User: One glutamate on the target, a ferritin-like domain-containing protein from Cytophagales, lies where the binder's first and third helices both reach in. What does the surface around it want from this 74-residue minibinder?

Target: MKFIQDLNELLVEQLKEQNDGERQQLEAFPKLRERTSSNELQKSIDHQLGTKRKHLQRIEQIFSLLQRNFHGEINKGVKGLLEEAEELAVRCTDAAVRDAGIITSIQHLCHHNMASYGTLSVFAKELRLLEIKELLGESLSEEKEIDLDLSILAKTHINPKAIH

Starting binder: QRQSLESLLRRIEARRERIANRFFRFLQRVAESGPDDEDDEDENARNREYYRFYVEQLANLDEEIRELRAELAQ

Predicted structure:
């Protein structure tokens, strides 16, 4: 067990967890996509997969700037959210209801990512690591837009079809 | 360092330009809907949410650009 004694160590440890979380999501999202019915939701997931690859590239760049090893802890929060996503998708037998459930699960992950990137960006600013702050801010902005896109998609194309 | 800050400023300015171009294209799409679509409450609500998103992103970038330019002027 590694103890964390200052803000720099907290930033590094939380970056390792975010890296693992993005990798878990990148691995799991194709399986969630296979369970979707809406073409618009499938396109959103395809866009998110590309965005997650960019997020991982930025995290790798951040660790290079820090001259640190980015092997780290498993992101237990993301693991739990992904397990819940799979269980919910299996339980939703109606196609439109399942799409709504998958959007719900992905938005939980988006908000987890937003909290992480937002907090990490503030840590980087406090440590005067301005390039790292900008990289994290860009990833935060992308998560916010995806969350907004999903809210709109749910309201306009998915949830109305799930009402009986 | 000064060269490092100048490089960062150029990157942030580039990102600001990309977001501004997306905002401009969004505004064009809203304008192409015409006045008759102004009574569509659901579409208006969606447009307000995207408008707020773009304005907030640009405001954040403008503040960071201002701060970096001030630091470079010292």
């Amino acid at each position: 067990m590694k103890f964390i004694q200052d803000l720099n160590e907290l930033l590094v440890e939380q970056l390792k967890e975010q890296n693992d979380g993005e990798r878990q999501q990148l691995e799991a999202f194709p399986k969630l996509r296979e369970r979707t019915s809406s073409n618009e939701l499938q396109k959103s997931i395809d866009h998110q997969l590309g965005t997650k690859r960019k997020h991982l590239q930025r995290i790798e760049q951040i660790f290079s700037l820090l001259q640190r090893n980015f092997h780290g802890e498993i992101n237990k929060g993301v693991k739990g959210l992904l397990e819940e996503a799979e269980e919910l998708a299996v339980r939703c037998t109606d196609a439109a209801v399942r799409d709504a459930g998958i959007i719900t699960s992905i938005q939980h992950l988006c908000h987890h990512n937003m909290a992480s990137y937002g907090t990490l960006s503030v840590f980087a600013k406090e440590l005067r690591l301005l390039e790292i702050k900008e990289l994290l801010g860009e990833s935060l902005s992308e998560e916010k837009e995806i969350d907004l896109d999903l809210s709109i998609l749910a309201k306009t194309h998915i949830n109305p079809k799930a009402i009986h | 360092q000064r060269q490092s800050l100048e490089s960062l400023l150029r990157r942030i300015e580039a990102r600001r330009e990309r977001i501004a171009n997306r905002f401009f294209r969004f505004l064009q799409r809203v304008a192409e809907s015409g006045p008759d679509d102004e009574d569509d409450e659901d579409e208006n609500a969606r447009n307000r949410e995207y408008y707020r998103f773009y304005v907030e992103q640009l405001a954040n970038l403008d503040e960071e650009i201002r701060e970096l330019r001030a630091e470079l002027a010292q």

Advisor: That is Glu134, on a helical face mixing charged and hydrophobic side chains. Residues numbered above 74 are the target's, and the rest are the binder's. Every structure and binding effect here is computed, not measured. Each round is compared with the baseline, the best design so far.

User: Take Leu5 to Phe with Glu64 to Asp. Leu5 grazes Leu130, and Glu64 forms a salt bridge with Lys133 while sitting near Glu134. Which way does predicted binding move?

Advisor: Neither way, so the baseline stays. Phe5 packs against Leu130 without evident benefit. Asp64 keeps both the salt bridge and the like charge beside Glu134, so the electrostatics probably change little.

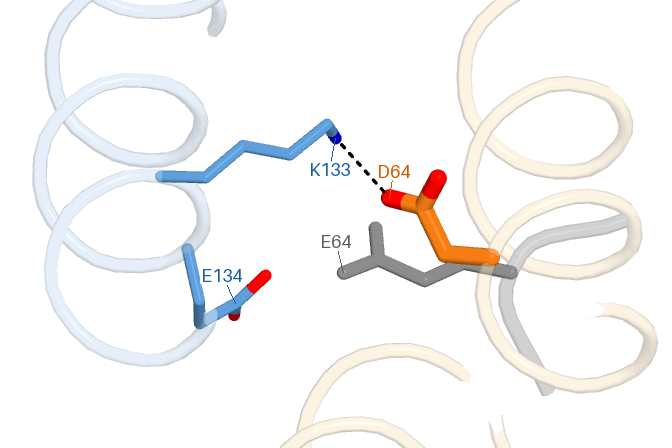
Glu64 to Asp near Lys133 and Glu134, with the old side chain gray, the new one orange and target residues blue. In every panel, a dashed line is a polar contact in that particular model; some don't hold up in repeat predictions, and the text doesn't count them.

User: Are Arg15 to Glu, Arg46 to His and Glu49 to Tyr an improvement? Arg15 pairs with Glu134 and lies against Glu138, Arg46 contacts Ile152 and Thr156, and Glu49 contacts Leu148 and pairs with Lys155.

Advisor: No, a large predicted regression, with no reliable placement of the binder. An acid at 15 would face target glutamates, making repulsion plausible, though any of the edits could contribute.

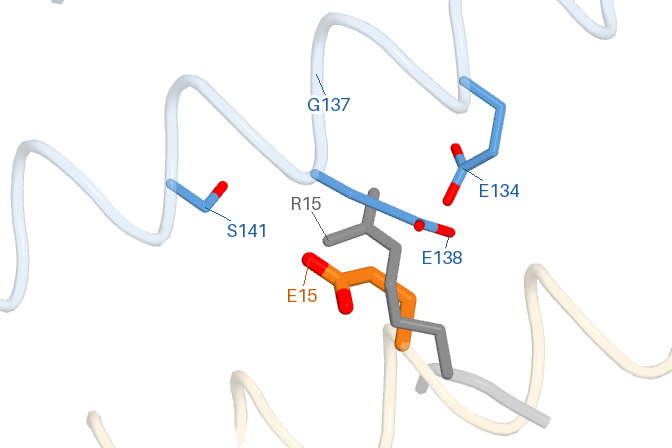
Arg15 to Glu, with Glu134 and Glu138.

User: How would you classify Arg46 to Asn alone, giving up the arginine against Ile152 and Thr156?

Advisor: As enhancing predicted affinity, and it becomes the baseline. Asn46 keeps the Ile152 contact and hydrogen-bonds to Lys155, while Glu67 gains a salt bridge with Lys125. A neutral amide probably suits the neighboring lysine better than another positive charge.

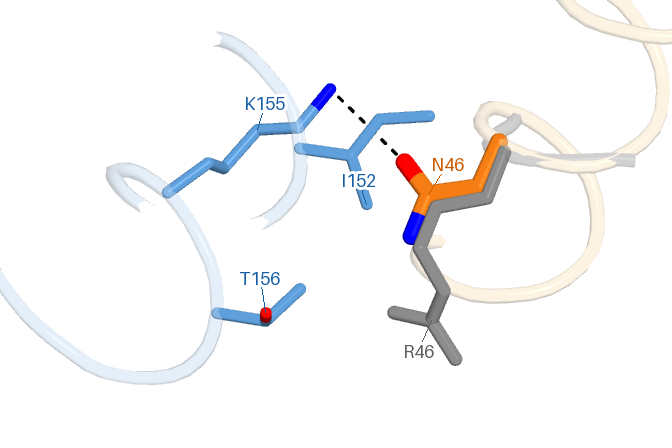
Arg46 to Asn, with Ile152, Lys155 and Thr156.

User: Does Glu67 to Asp, shortening that partner of Lys125, do anything?

Advisor: Not really, the prediction is neutral and the baseline stands. Asp67 has no steady target contact, which suggests this salt bridge contributes little.

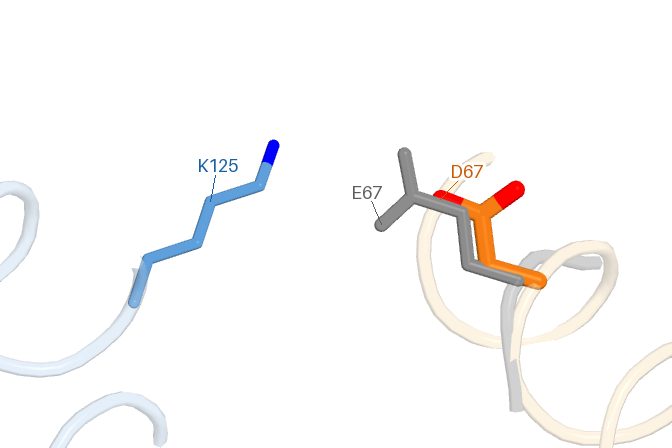
Glu67 to Asp, with Lys125.

User: Glu49 now only brushes Leu148. Does Glu49 to Ala bind more tightly than the baseline?

Advisor: No, about as tightly in the prediction, and it isn't kept. Alanine brushes Leu148 too, so the longer side chain seems to add little.

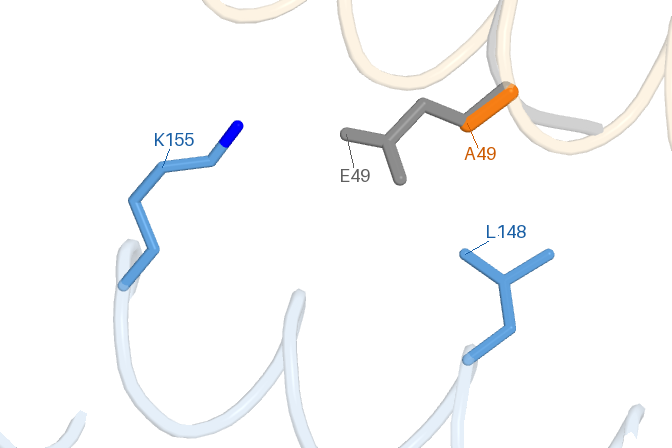
Glu49 to Ala, with Leu148 and Lys155.

User: Which direction for Leu5 to Phe, Leu8 to Ala and Arg15 to Thr? Leu5 grazes Leu130, Leu8 nestles against Leu130, Glu131 and Glu134, and Arg15 meets Glu134 and Glu138.

Advisor: Sharply downward in the prediction, with no trustworthy pose. Phe5 is tolerated in the first round, so suspicion falls on the lost bulk at 8, the lost charge at 15, or both.

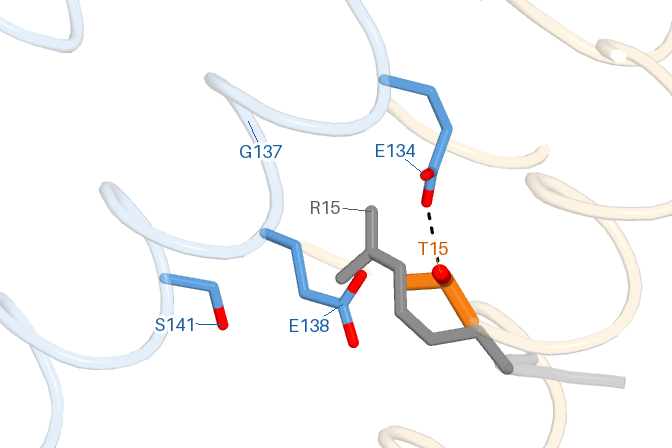
Arg15 to Thr, with Glu134 and Glu138.

User: Glu71 forms a salt bridge with Arg128. Is Glu71 to Tyr an improvement?

Advisor: No, a predicted regression. Tyr71 finds no steady partner, and Glu67 loses its bridge to Lys125. An aromatic ring probably suits this spot beside an arginine less well than a flexible acid.

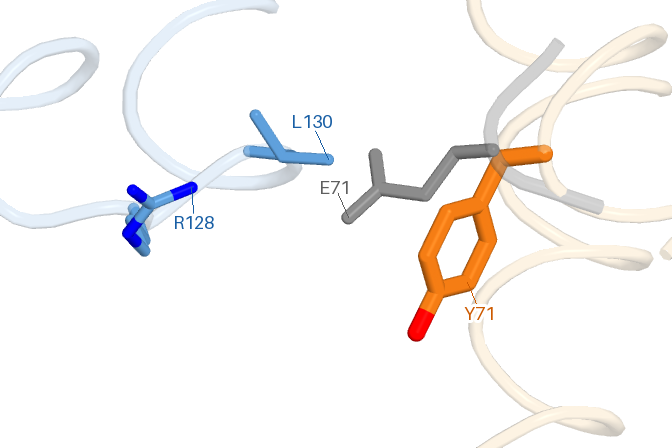
Glu71 to Tyr, with Arg128 and Leu130.

User: Arg11 pairs with Glu131. Is Arg11 to Lys enhancing, neutral or detrimental?

Advisor: Neutral for predicted affinity, so arginine stays. Lys11 hardly reaches Glu131, suggesting that a close salt bridge is optional here, at least while the positive charge remains.

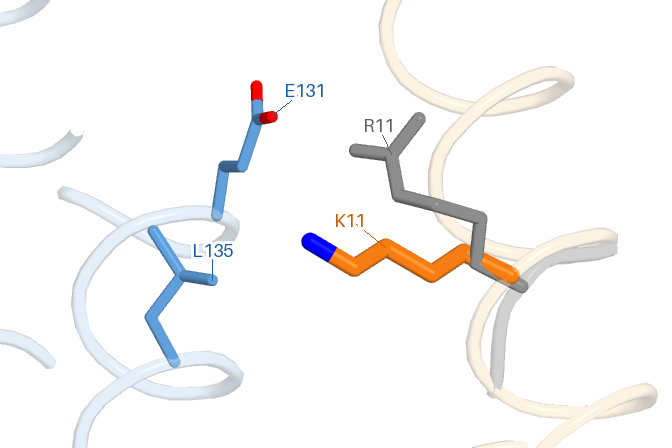
Arg11 to Lys, with Glu131 and Leu135.

User: Do Leu8 to Phe and Arg15 to Met do anything? Both old residues contact Glu134, with Leu8 also on Leu130 and Glu131, and Arg15 on Glu138.

Advisor: Yes, they greatly weaken predicted binding. Phe8 loses Glu134, and Met15 lies against Glu134 and Glu138 but cannot form a salt bridge. The binder shifts: Arg22 gains Glu142, Asn46 loses Ile152 and Lys155, and Tyr50 loses its hydrogen bond to Asp149. Positions 8 and 15 may together set the alignment of the whole interface.

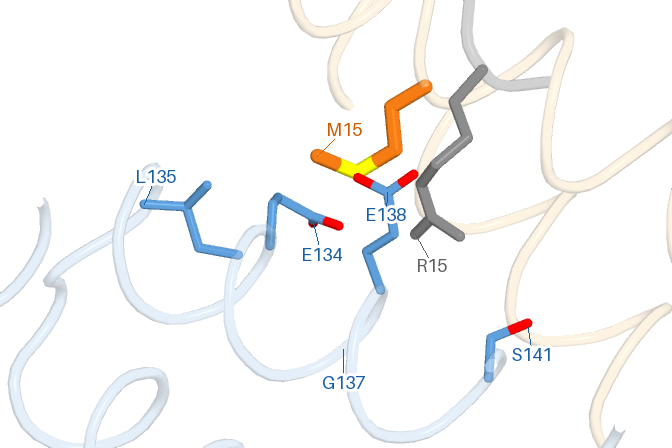
Arg15 to Met, with Glu134 and Glu138.

User: Asp42 has no steady target contact, and Leu68 skims Leu130. Do Asp42 to Met and Leu68 to Val give tighter binding?

Advisor: Yes, tighter in the prediction, and both enter the baseline. Met42 packs against Thr156, while Val68 still only skims Leu130. Extra packing at the interface's edge could explain the gain, but neither edit is isolated.

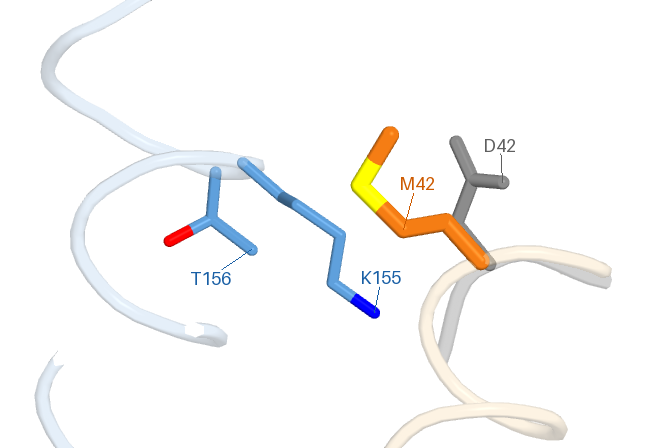
Asp42 to Met, with Lys155 and Thr156.

User: Which way with Tyr50 to Arg, Phe53 to Pro and Glu71 to Ala? Tyr50 covers Leu148 and Ile152 and hydrogen-bonds to Asp149. Phe53 rests on Lys144, Glu145 and Leu148, and Glu71 meets Arg128 and Leu130.

Advisor: Predicted binding falls steeply, and no dependable pose emerges. Both rings over Leu148 are gone, and proline tends to disrupt helices. Either could matter, as could the edit at 71.

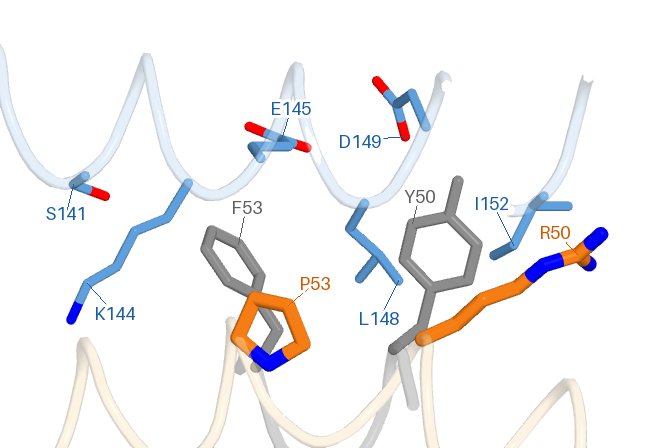
Tyr50 to Arg and Phe53 to Pro, laid onto the baseline's pose near Lys144, Glu145, Leu148 and Ile152.

User: Are Leu8 to Lys and Arg11 to Tyr an improvement? Leu8 sits against Leu130, Glu131 and Glu134, and Arg11 pairs with Glu131.

Advisor: No, a severe predicted regression, with the binder's position uncertain. Despite the nearby acids, position 8 may need a hydrophobic side chain against Leu130. Losing the charge at 11 could also hurt.

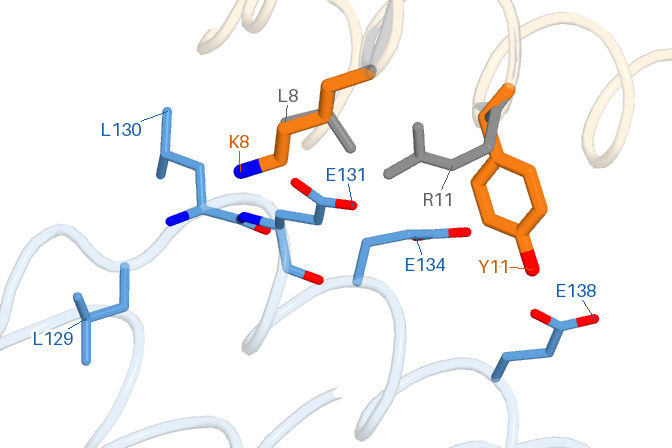
Leu8 to Lys and Arg11 to Tyr, laid onto the baseline's pose near Leu130, Glu131 and Glu134.

User: Glu41 has no steady partner, and Met42 rests on Thr156. How do you classify Glu41 to Pro with Met42 to Gln?

Advisor: As neutral in the prediction, leaving the baseline unchanged. Pro41 stays clear of the target, and Gln42 lightly touches Lys155 and Thr156. Asn46 loses its hydrogen bond and Glu64 its salt bridge without apparent cost. Methionine itself therefore seems unnecessary at 42.

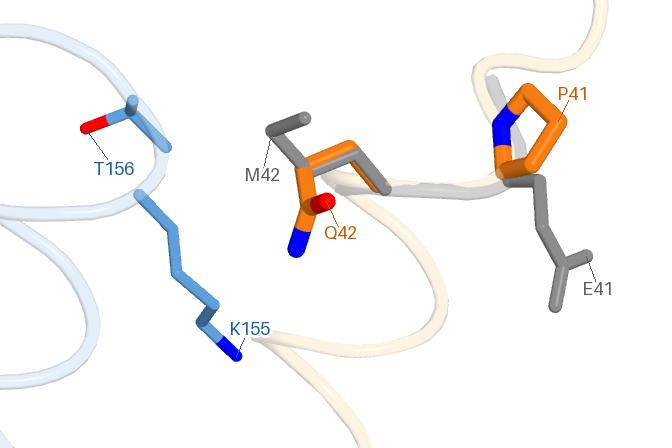
Glu41 to Pro and Met42 to Gln, with Lys155 and Thr156.

User: In this baseline Glu49 packs against Leu148. Does Glu49 to Ala do anything now?

Advisor: Not really, it is again predicted to be neutral and isn't kept. Ala49 just grazes Leu148. Arg11 stops packing against Glu131, and the bridges from Glu64 to Lys133 and Glu71 to Arg128 lapse. So the lost Arg128 bridge alone may not explain the Tyr71 result.

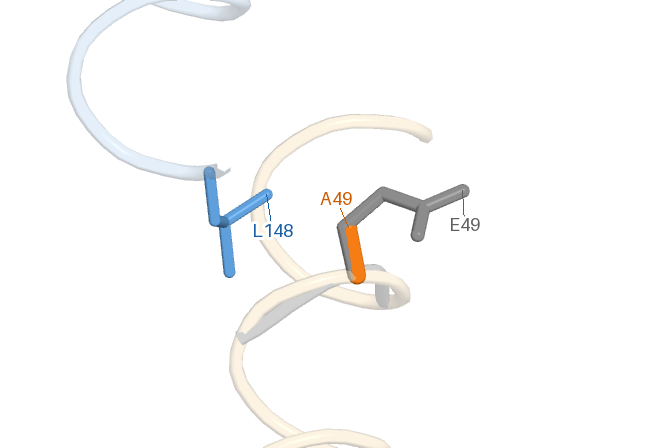
Glu49 to Ala, with Leu148.

User: Arg22 pairs with Glu145, and Val68 skims Leu130. Do Arg22 to His and Val68 to Leu bind more tightly?

Advisor: No, less tightly by the prediction. His22 has no steady contact, Leu68 still skims Leu130, and Glu71 loses Arg128. The shorter, mostly neutral histidine is probably a poor partner for Glu145, but undoing the earlier edit at 68 may also count.

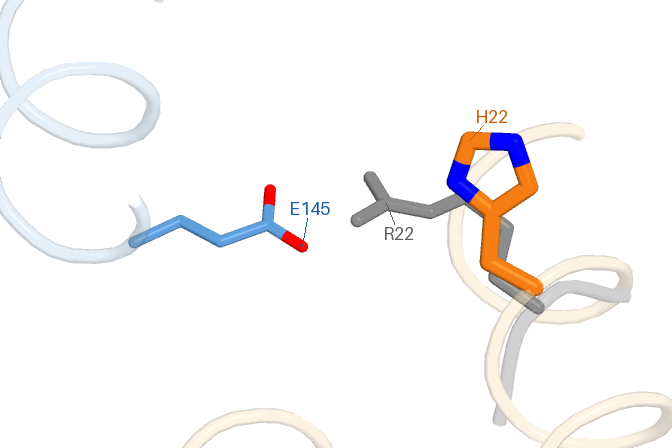
Arg22 to His, with Glu145.

User: Which direction for Leu8 to Ile, Tyr50 to Arg and Glu71 to Phe? Leu8 contacts Leu130, Glu131 and Glu134, Tyr50 contacts Leu148, Asp149 and Ile152, and Glu71 contacts Arg128 and Leu130.

Advisor: Far downward in predicted binding. Ile8 loses Glu134, and Phe71 has no steady contact. Arg50 keeps Leu148 and forms a salt bridge with Asp149 but loses Ile152. The new charge pair apparently cannot offset the combined losses.

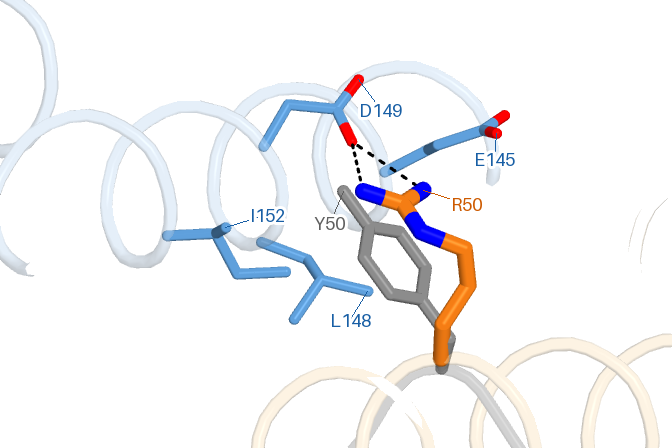
Tyr50 to Arg, with Leu148, Asp149 and Ile152.

User: Is Tyr50 to Trp an improvement, given tyrosine's packing on Leu148 and Ile152 and its hydrogen bond to Asp149?

Advisor: No, predicted binding is neither better nor worse, so tyrosine stays. Trp50 lies across Glu145, Leu148, Asp149 and Ile152 without that hydrogen bond. Broad aromatic packing seems able to stand in for it.

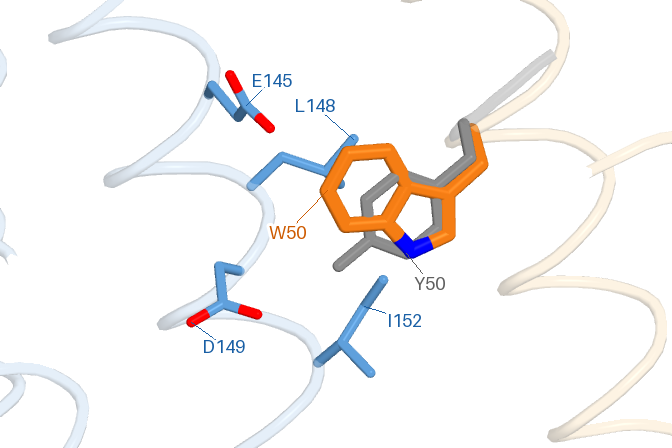
Tyr50 to Trp, with Glu145, Leu148, Asp149 and Ile152.

User: How do you classify Ser4 to Arg, Ile12 to Val and Glu64 to Ser? Ser4 has no steady contact, Ile12 rests on Glu134, and Glu64 pairs with Lys133 close to Glu134.

Advisor: As enhancing predicted affinity, and all are kept. Arg4 has no steady contact, Val12 still rests on Glu134, and Ser64 hydrogen-bonds to both Lys133 and Glu134. Glu63 gains a bridge to Lys125, while Arg11 loses its packing on Glu131 and Glu71 its bridge to Arg128. Removing the acid at 64 plausibly eases repulsion, although Glu67 now approaches Glu134 and no edit is isolated.

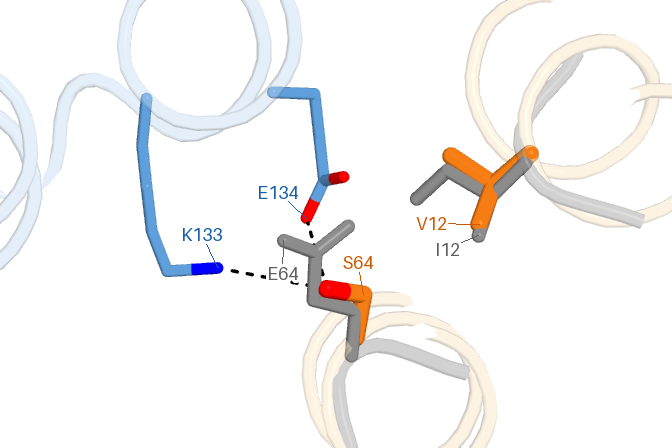
Glu64 to Ser and Ile12 to Val, with Lys133 and Glu134.

User: Which design is best overall, and what does this target want?

Advisor: That latest baseline, which has a confidently modelled interface and is predicted to bind far better than the start. It carries Arg4, Val12, Met42, Asn46, Ser64 and Val68.

Final binder: QRQRLESLLRRVEARRERIANRFFRFLQRVAESGPDDEDDEMENANNREYYRFYVEQLANLDESIREVRAELAQ

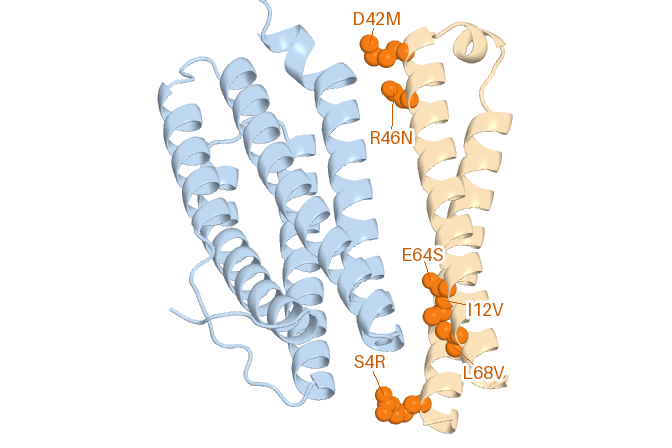
The final complex, with the target pale blue, the binder pale orange and side chains that differ from the start as orange spheres.

On the first helix, the predictions favor leucine at 8 against Leu130, Glu131 and Glu134, and positive side chains facing the target's acids: Arg15 for Glu134, Arg22 for Glu145, and arginine or lysine at 11 near Glu131. On the third, they favor aromatic cover over Leu148 and Ile152, from Phe53 and tyrosine or tryptophan at 50. Neutral polar residues suit 46 beside Lys155 and probably 64 between Lys133 and Glu134. Positions 42, 49 and 67 allow some variation.

The predictions argue against replacing Leu8 or Arg15, arginine at 50, proline at 53 and aromatic rings at 71. Only the warning at 71 rests on a single edit, and the rest are inferred from combinations.